# A nanobody against a halobacterial dehydrogenase

The target is a dehydrogenase from Halobacteria.

Target sequence: MTALSDDVDQTTFARSRANVYGLFAAIFDGDVAALIEARDDGVFCRLASTLPGDIDCTPLDDLDDEALSFAYENLFVVPGTHYVPPFASAHATTPSESFESPSAYHDVGTAGEFLGKPAANFSELYAQFGFTPTRGDGIPDHIAAIFDFQRALCHHEAAMRDDGDDPSRLLDVQRSVYPALAWLDAFDDAVHERDSAVGAFWTLSRLARTFVAWDATASPAASTETARTVPLTDETNRSTTTSQTTSTDDDN

Starting nanobody, numbered sequentially along its chain: QVQLQESGGGLVQPGGSLRLSCSASGSISSDFNFGWYRQALGKQRELVANIRSSGKTAYIDSVKGRFTISRDNAKNMVYLQMNSLKPEDTAVYFCNAYDPRWMRFRDYEDYWGQGTQVTVSS

Predicted complex (target, then binder):
Amino acid sequence: MTALSDDVDQTTFARSRANVYGLFAAIFDGDVAALIEARDDGVFCRLASTLPGDIDCTPLDDLDDEALSFAYENLFVVPGTHYVPPFASAHATTPSESFESPSAYHDVGTAGEFLGKPAANFSELYAQFGFTPTRGDGIPDHIAAIFDFQRALCHHEAAMRDDGDDPSRLLDVQRSVYPALAWLDAFDDAVHERDSAVGAFWTLSRLARTFVAWDATASPAASTETARTVPLTDETNRSTTTSQTTSTDDDN
Amino acid sequence: QVQLQESGGGLVQPGGSLRLSCSASGSISSDFNFGWYRQALGKQRELVANIRSSGKTAYIDSVKGRFTISRDNAKNMVYLQMNSLKPEDTAVYFCNAYDPRWMRFRDYEDYWGQGTQVTVSS
């Protein structure tokens, strides 16, 4: 769809992406009312149909506020065998990505020492853009805070495009978040193992992970360093379907 | 460094009530969250109710409307009011405490009491 995105209203696309990130920020912050409203409006099934992987949205059907609230609490809030920590620092596999048990400084230290390295990295990034995380109890590497940041970036992108301004710096920031969300693969696996009774949050974590992966390849922020200009119009010129049909790509 | 002590368990007839108490001491703060868990004979320990430092609560469906978790931060006490007790509520009840700021670490620590027996005779 890349060359076709020149025909897509980029402002509308940025708003749609902001809405999806905002929805997942609310969901992983425990906003069950937002979850139910989106389900009843068919949002998850439409999202699943857009994304690869044939994600089944039916586990969300017929679950009420109370079942969803308990499932959220049991998976993402309370300790126990079902607990899946919704933080980047909990799913890092290297010492530089994870913050180990606190030292004496952590017991009396600053919030940065207490929050770990991924939290410090996100906190620094948020400060650069005047973003104050409120979701996830304000903990910078909580999945809900990170999604709310991406929502804010997409929302500002749409505003800049409406004004005719160049969104390139906002796109660079959005791009930097995608690899910082790579831990969602481990998070989704953990939710799969532990959400066996309800299945709703595994469906939601798969949708969120798959959306981030899709966004990393399909959106304007996806380019890393080289702009691709391969024309999708080569089919129009190859309609020189004259019986001498030759090859086609030689005109370029 | 956090110690928890449950009390208030006992034998009660179906339909009766009990109030469990959990006294917290040591390196505790108002930012801690607390939960009540139960373990019936031959079963795994299960979350019954949780209360966050914000006051937000959650309950397993089987006790909703019958049990109420509450906290008194000035006394470092957590309570579980259990009404309309059923034989299925028979279990050892455990108080749990955790600091949500530490829950992001892979080796997070939480704290448990020794438990108090609740028996609903039928």

The structures and binding outcomes described here all come from computational prediction, and none has been measured.

## Around the target's P79

The starting nanobody is the first reference. Its R52, in CDR2, forms a salt bridge with target E73 and touches V77. In CDR3, Y98 rests on target V77, V78 and P79, and D110 lies against P79. What follows from R52->F, Y98->F and D110->E together?

Prediction: Computed affinity is much lower, and no reliable binding pose emerges. Losing the charge that pairs with E73 is a plausible cause, but the three substitutions cannot be separated.

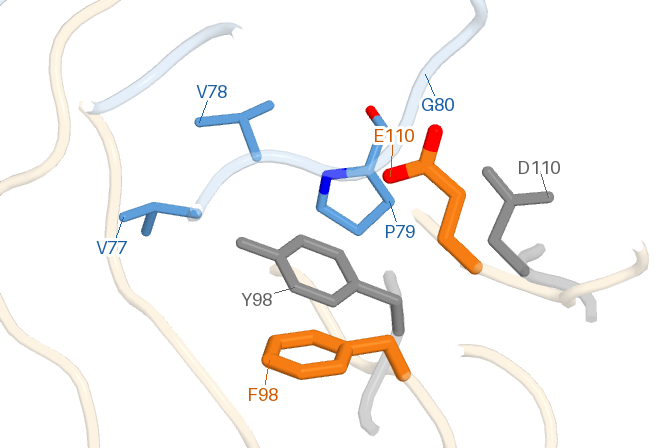
Y98->F and D110->E near target V77, V78, P79 and G80, with old side chains gray, new ones orange and target residues blue. Here and below, any dashes link polar atoms that lie close in one sampled model; a bond that most other predictions lack is treated as absent in the text.

The nanobody's Y108, also in CDR3, lies against target P79 and Y83 and hydrogen-bonds to the backbone of G80. How does Y108->L fare?

Prediction: The mutant is predicted to weaken binding. Leucine keeps no lasting contact, probably because it lacks both tyrosine's reach and its hydroxyl.

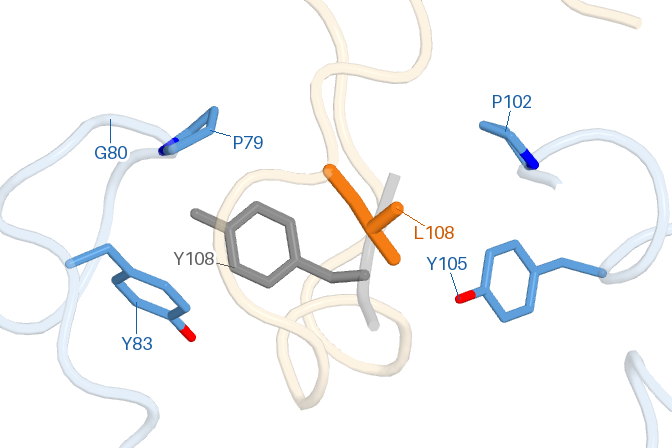
Y108->L beside target P79, G80 and Y83.

What if Y98->L and D110->L put leucines in place of two CDR3 residues that meet target P79?

Prediction: This pair comes out far behind in the prediction, without a dependable pose. Greater hydrophobicity is apparently not enough here, though either substitution could be responsible.

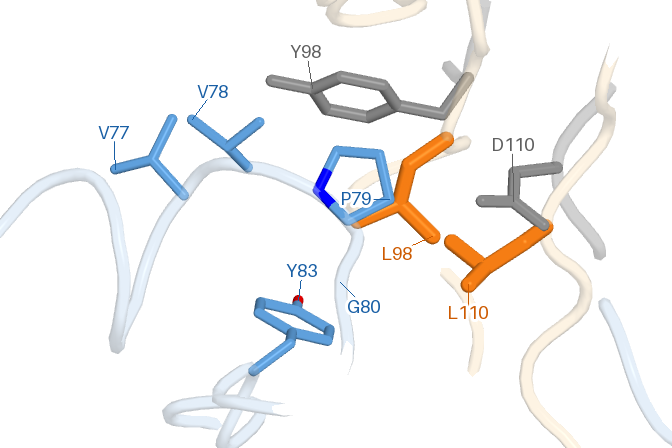
Y98->L and D110->L near target V77, V78, P79 and Y83.

## Along the CDR3 loop

The nanobody's R106 only grazes target A90. What does R106->P do?

Prediction: Predicted affinity is higher, and this mutant becomes the reference. Proline makes no steady contact, and nanobody R104 loses its hydrogen bond to the backbone of target L115, so contacts do not explain the gain. Proline restricts the backbone and may favor a useful loop shape.

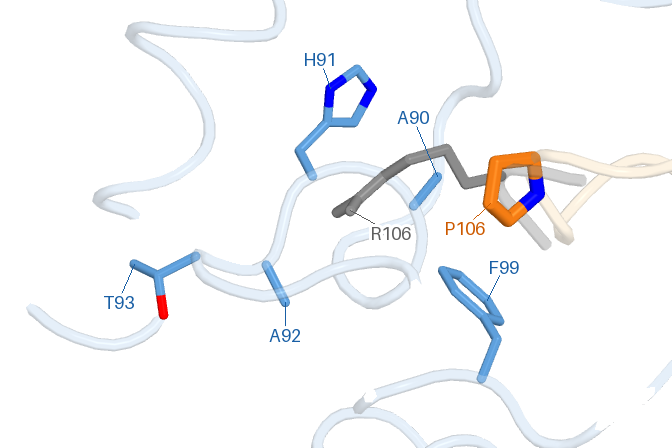
R106->P near target A90, H91 and F99.

Nanobody Y98 covers target V77, V78 and P79, while nearby P100 has no regular partner. How does the reference respond to Y98->A with P100->R?

Prediction: Modelled binding weakens sharply, and the nanobody cannot be placed with confidence. Removing the ring may leave a gap that this version of the loop cannot accommodate, but two things have changed at once.

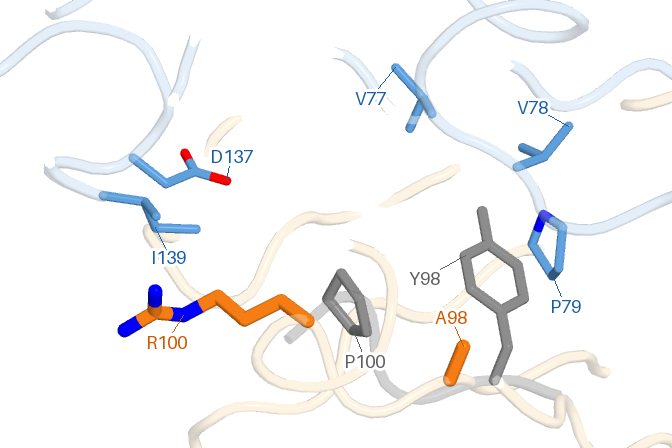
Y98->A and P100->R near target V77, V78, P79 and D137.

In the current reference, neither P100 nor F105 of CDR3 stays in touch with the target. What about P100->R with F105->D?

Prediction: The combination is predicted to impair binding. R100 hydrogen-bonds to the backbone of target D137, and D105 meets F114. The pose shifts, with nanobody W102 settling on target P79 and Y83 while M103 leaves P79 and picks up F87. The new contacts may not repay that rearrangement.

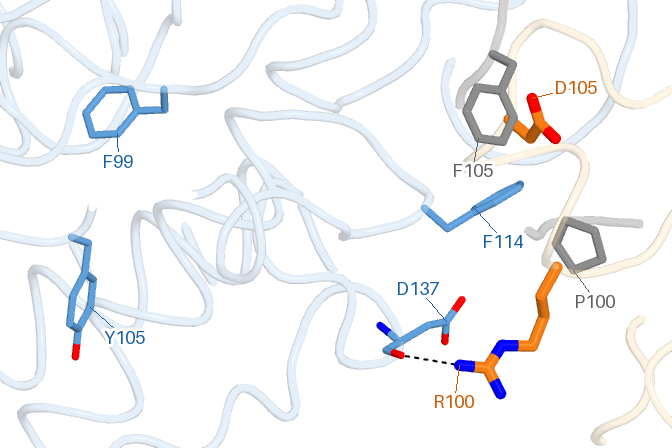
F105->D and P100->R with target F99, F114 and D137.

What happens with Y98->A alone, which trims away the nanobody's ring over target V77, V78 and P79?

Prediction: Computed affinity falls steeply, and again no trustworthy pose appears. This substitution is enough to cause the drop, suggesting that the loop, in its present sequence, relies on the tyrosine.

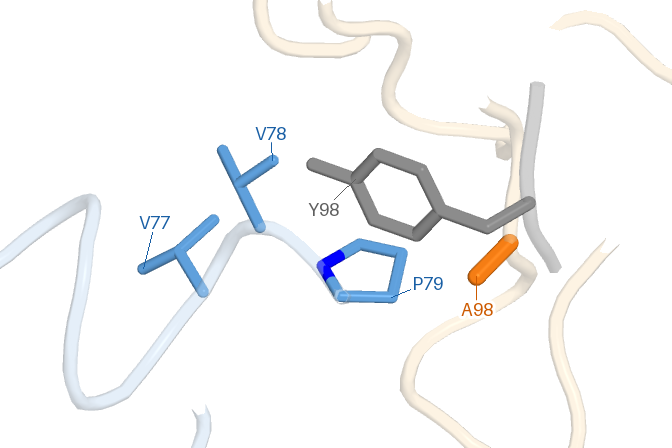
Y98->A beside target V77, V78 and P79.

Nanobody R101 and D107 now lack stable contacts, while D110 touches target P79. What comes of exchanging all three charges for hydrophobic groups through R101->I, D107->F and D110->F?

Prediction: The mutant trails the reference by a wide margin in the prediction. I101 reaches target L115 and F110 stays on P79, but F107 finds no partner. These contacts do not account for the loss; the removed charges may have supported the loop's shape.

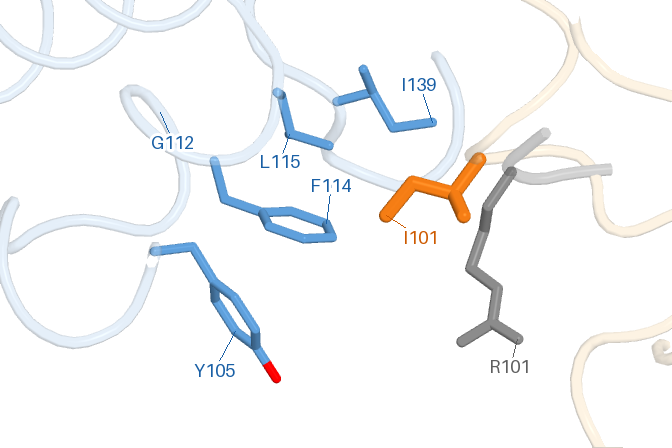
R101->I near target F114, L115 and I139.

Nanobody P100 holds no steady contact. What does P100->R do by itself?

Prediction: Predicted affinity is essentially unchanged, so the reference stays. R100 lies against target V77 and forms a salt bridge with D137, while nanobody K56 loses a hydrogen bond to the backbone of target G30. Gain and loss may roughly cancel.

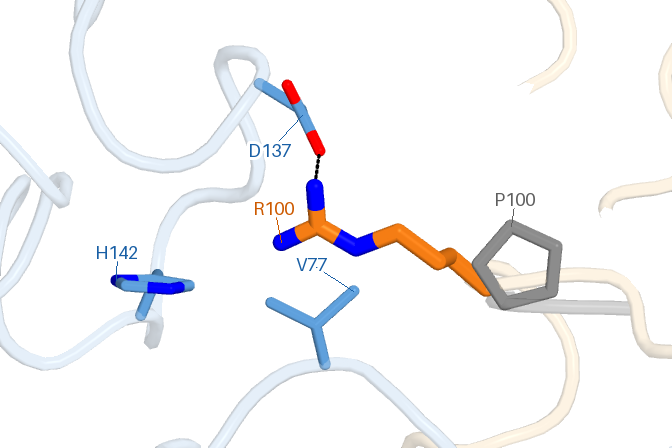
P100->R with target V77, D137 and H142.

Nanobody F105 also has no consistent partner in the reference. How does F105->L compare?

Prediction: The mutant comes out behind in the prediction. Leucine merely brushes target F99, and the contacts offer no clear explanation.

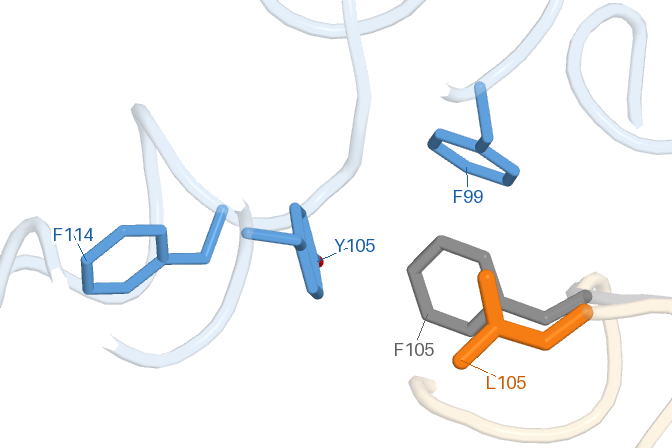
F105->L near target F99, Y105 and F114.

## CDR3 and its CDR2 neighbors

In CDR3, R104 lies along target F87 and L115, whereas W102 has no persistent contact. What is the effect of W102->M with R104->V?

Prediction: The pair is predicted to weaken binding. M102 remains unengaged, V104 meets target P85 and A90, and the nanobody shifts. Its R52 and S54 now engage target D137, but N50 and R52 lose their bonds to E73, and L47 leaves F70. Giving up this hold on the target's helix probably costs more than D137 returns.

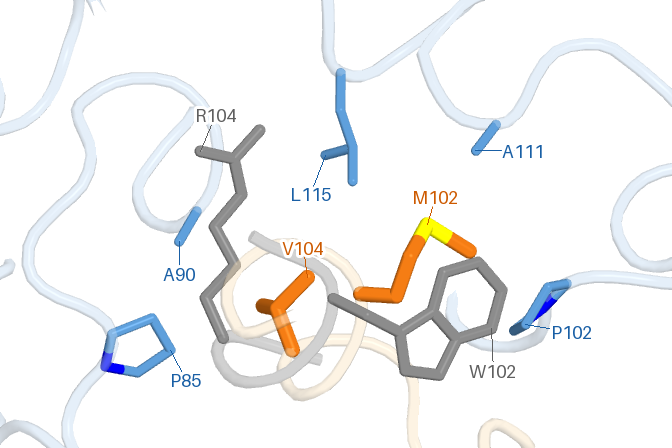
R104->V and W102->M near target P85, A90 and L115, with the old binder laid onto the new pose.

Nanobody R52 pairs with target E73 and touches V77. M103 rests on target P79 and Y83, with a backbone hydrogen bond to Y83, and D110 touches P79. Where do R52->N, M103->V and D110->M lead?

Prediction: Predicted affinity is far lower, with no convincing pose. Asparagine cannot form a salt bridge, and valine is shorter than methionine and branches near the backbone. Either could matter, as could the change at 110.

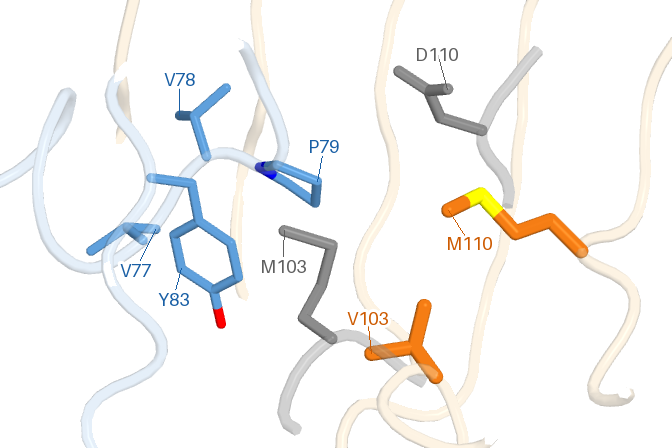
M103->V and D110->M near target V77, V78, P79 and Y83.

Nanobody P100 and W102 lack steady partners, and D110 sits against target P79. What about P100->R, W102->R and D110->G together?

Prediction: The trio is predicted to improve binding and becomes the reference. R100 touches target V77 and forms a salt bridge with D137, while R102 and G110 make no lasting contact. Nanobody Y37 gains packing against target P79, and A58 against F70, although K56 loses its bond to G30. Since P100->R alone changed little, the other substitutions probably contribute, perhaps by letting the nanobody sit closer.

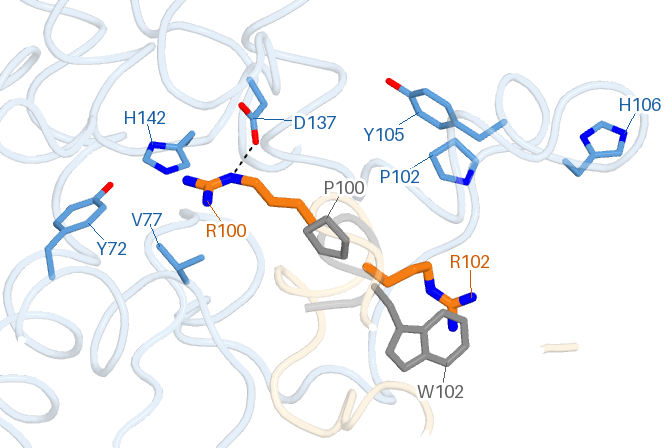
P100->R and W102->R with target V77, P102 and D137.

In this reference, nanobody Y98 still spans target V77, V78 and P79, and F105 skims F114. How do Y98->A and F105->D fare here?

Prediction: The mutant comes out ahead in the prediction and takes over as the reference. A98 touches only P79, D105 has no steady partner, and nanobody N50 adds packing against target E73. Both substitutions appeared earlier in mutants that fell behind, so context matters. Perhaps the loop no longer needs the ring once R100, R102, G110 and D105 are present. R100 alone did not rescue the alanine.

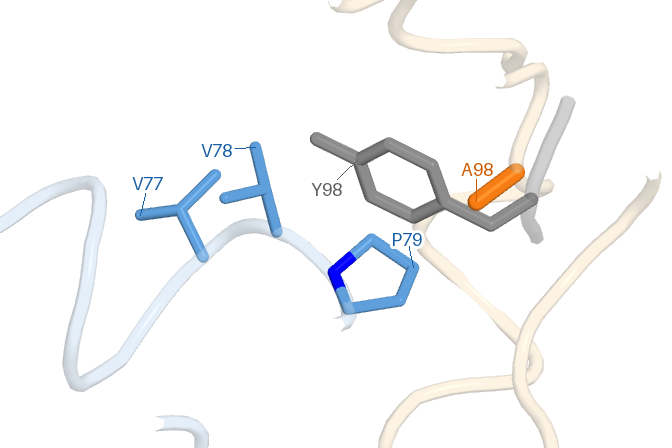
Y98->A beside target V77, V78 and P79.

Nanobody Y59, in CDR2, lightly touches target F70. In CDR3, N96 lies on target P79 and P106 has no stable contact. What follows from Y59->L, N96->E and P106->F?

Prediction: Modelled affinity is much lower. L59 and E96 keep their predecessors' contacts, and F106 reaches target V84, P85, H91, A190 and R194. However, the pose shifts: nanobody Y37 loses its hydrogen bond and packing with target P79, L47 leaves N74, and D61 approaches the like-charged E66. The new patch may draw the nanobody off its core contacts, though no substitution is isolated.

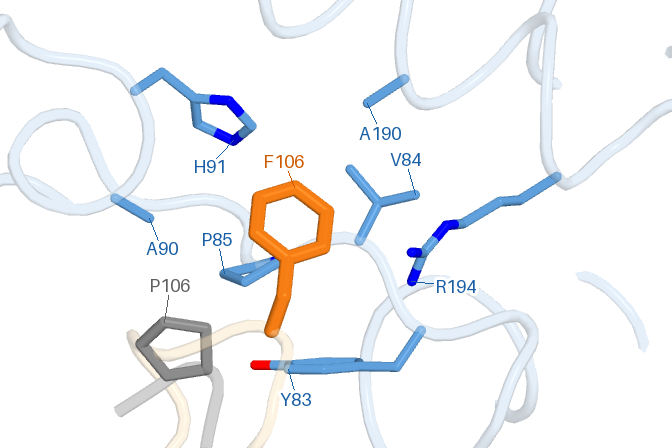
P106->F among target V84, P85, H91, A190 and R194.

## The interface as a whole

The best design carries Y98->A, P100->R, W102->R, F105->D, R106->P and D110->G. It is predicted to bind far more strongly than the start, with a confidently modelled interface.

Final sequence: QVQLQESGGGLVQPGGSLRLSCSASGSISSDFNFGWYRQALGKQRELVANIRSSGKTAYIDSVKGRFTISRDNAKNMVYLQMNSLKPEDTAVYFCNAADRRRMRDPDYEGYWGQGTQVTVSS

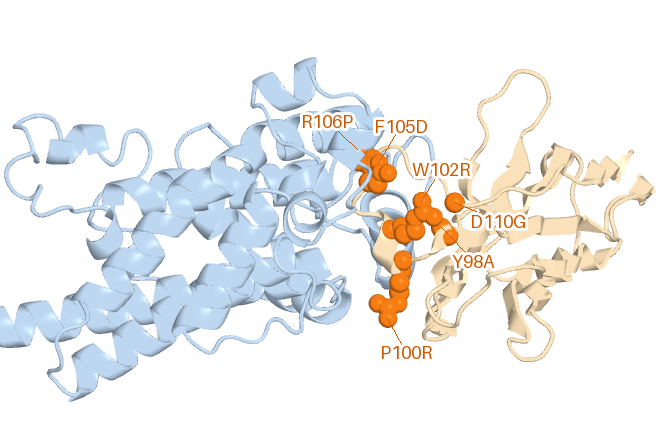
The final complex, with the target pale blue, the binder pale orange and side chains that differ from the start as orange spheres.

The predictions favor a binder that covers the target's hydrophobic F70, V78, P79 and Y83. Nanobody L47, A58 and I60 meet F70, while Y37, N96, A98 and M103 surround P79. Y37 also hydrogen-bonds to the backbone of P79, and M103 uses its own backbone to bond with Y83.

Around that core, the favored design answers acidic target residues with long, positive side chains. R52 and K56 pair with target E73, helped by a hydrogen bond from N50. K64 pairs with D64 and E66, R100 with D137, and R104 with D141. Most of these pairings are not tested individually.

Within CDR3, the predictions favor proline at 106 and tyrosine over leucine at 108. Small residues at 98 and 110 succeed only in combination with other changes. The predictions argue against adding hydrophobic bulk indiscriminately, and against new contacts that come at the expense of the hold on target E73 and P79.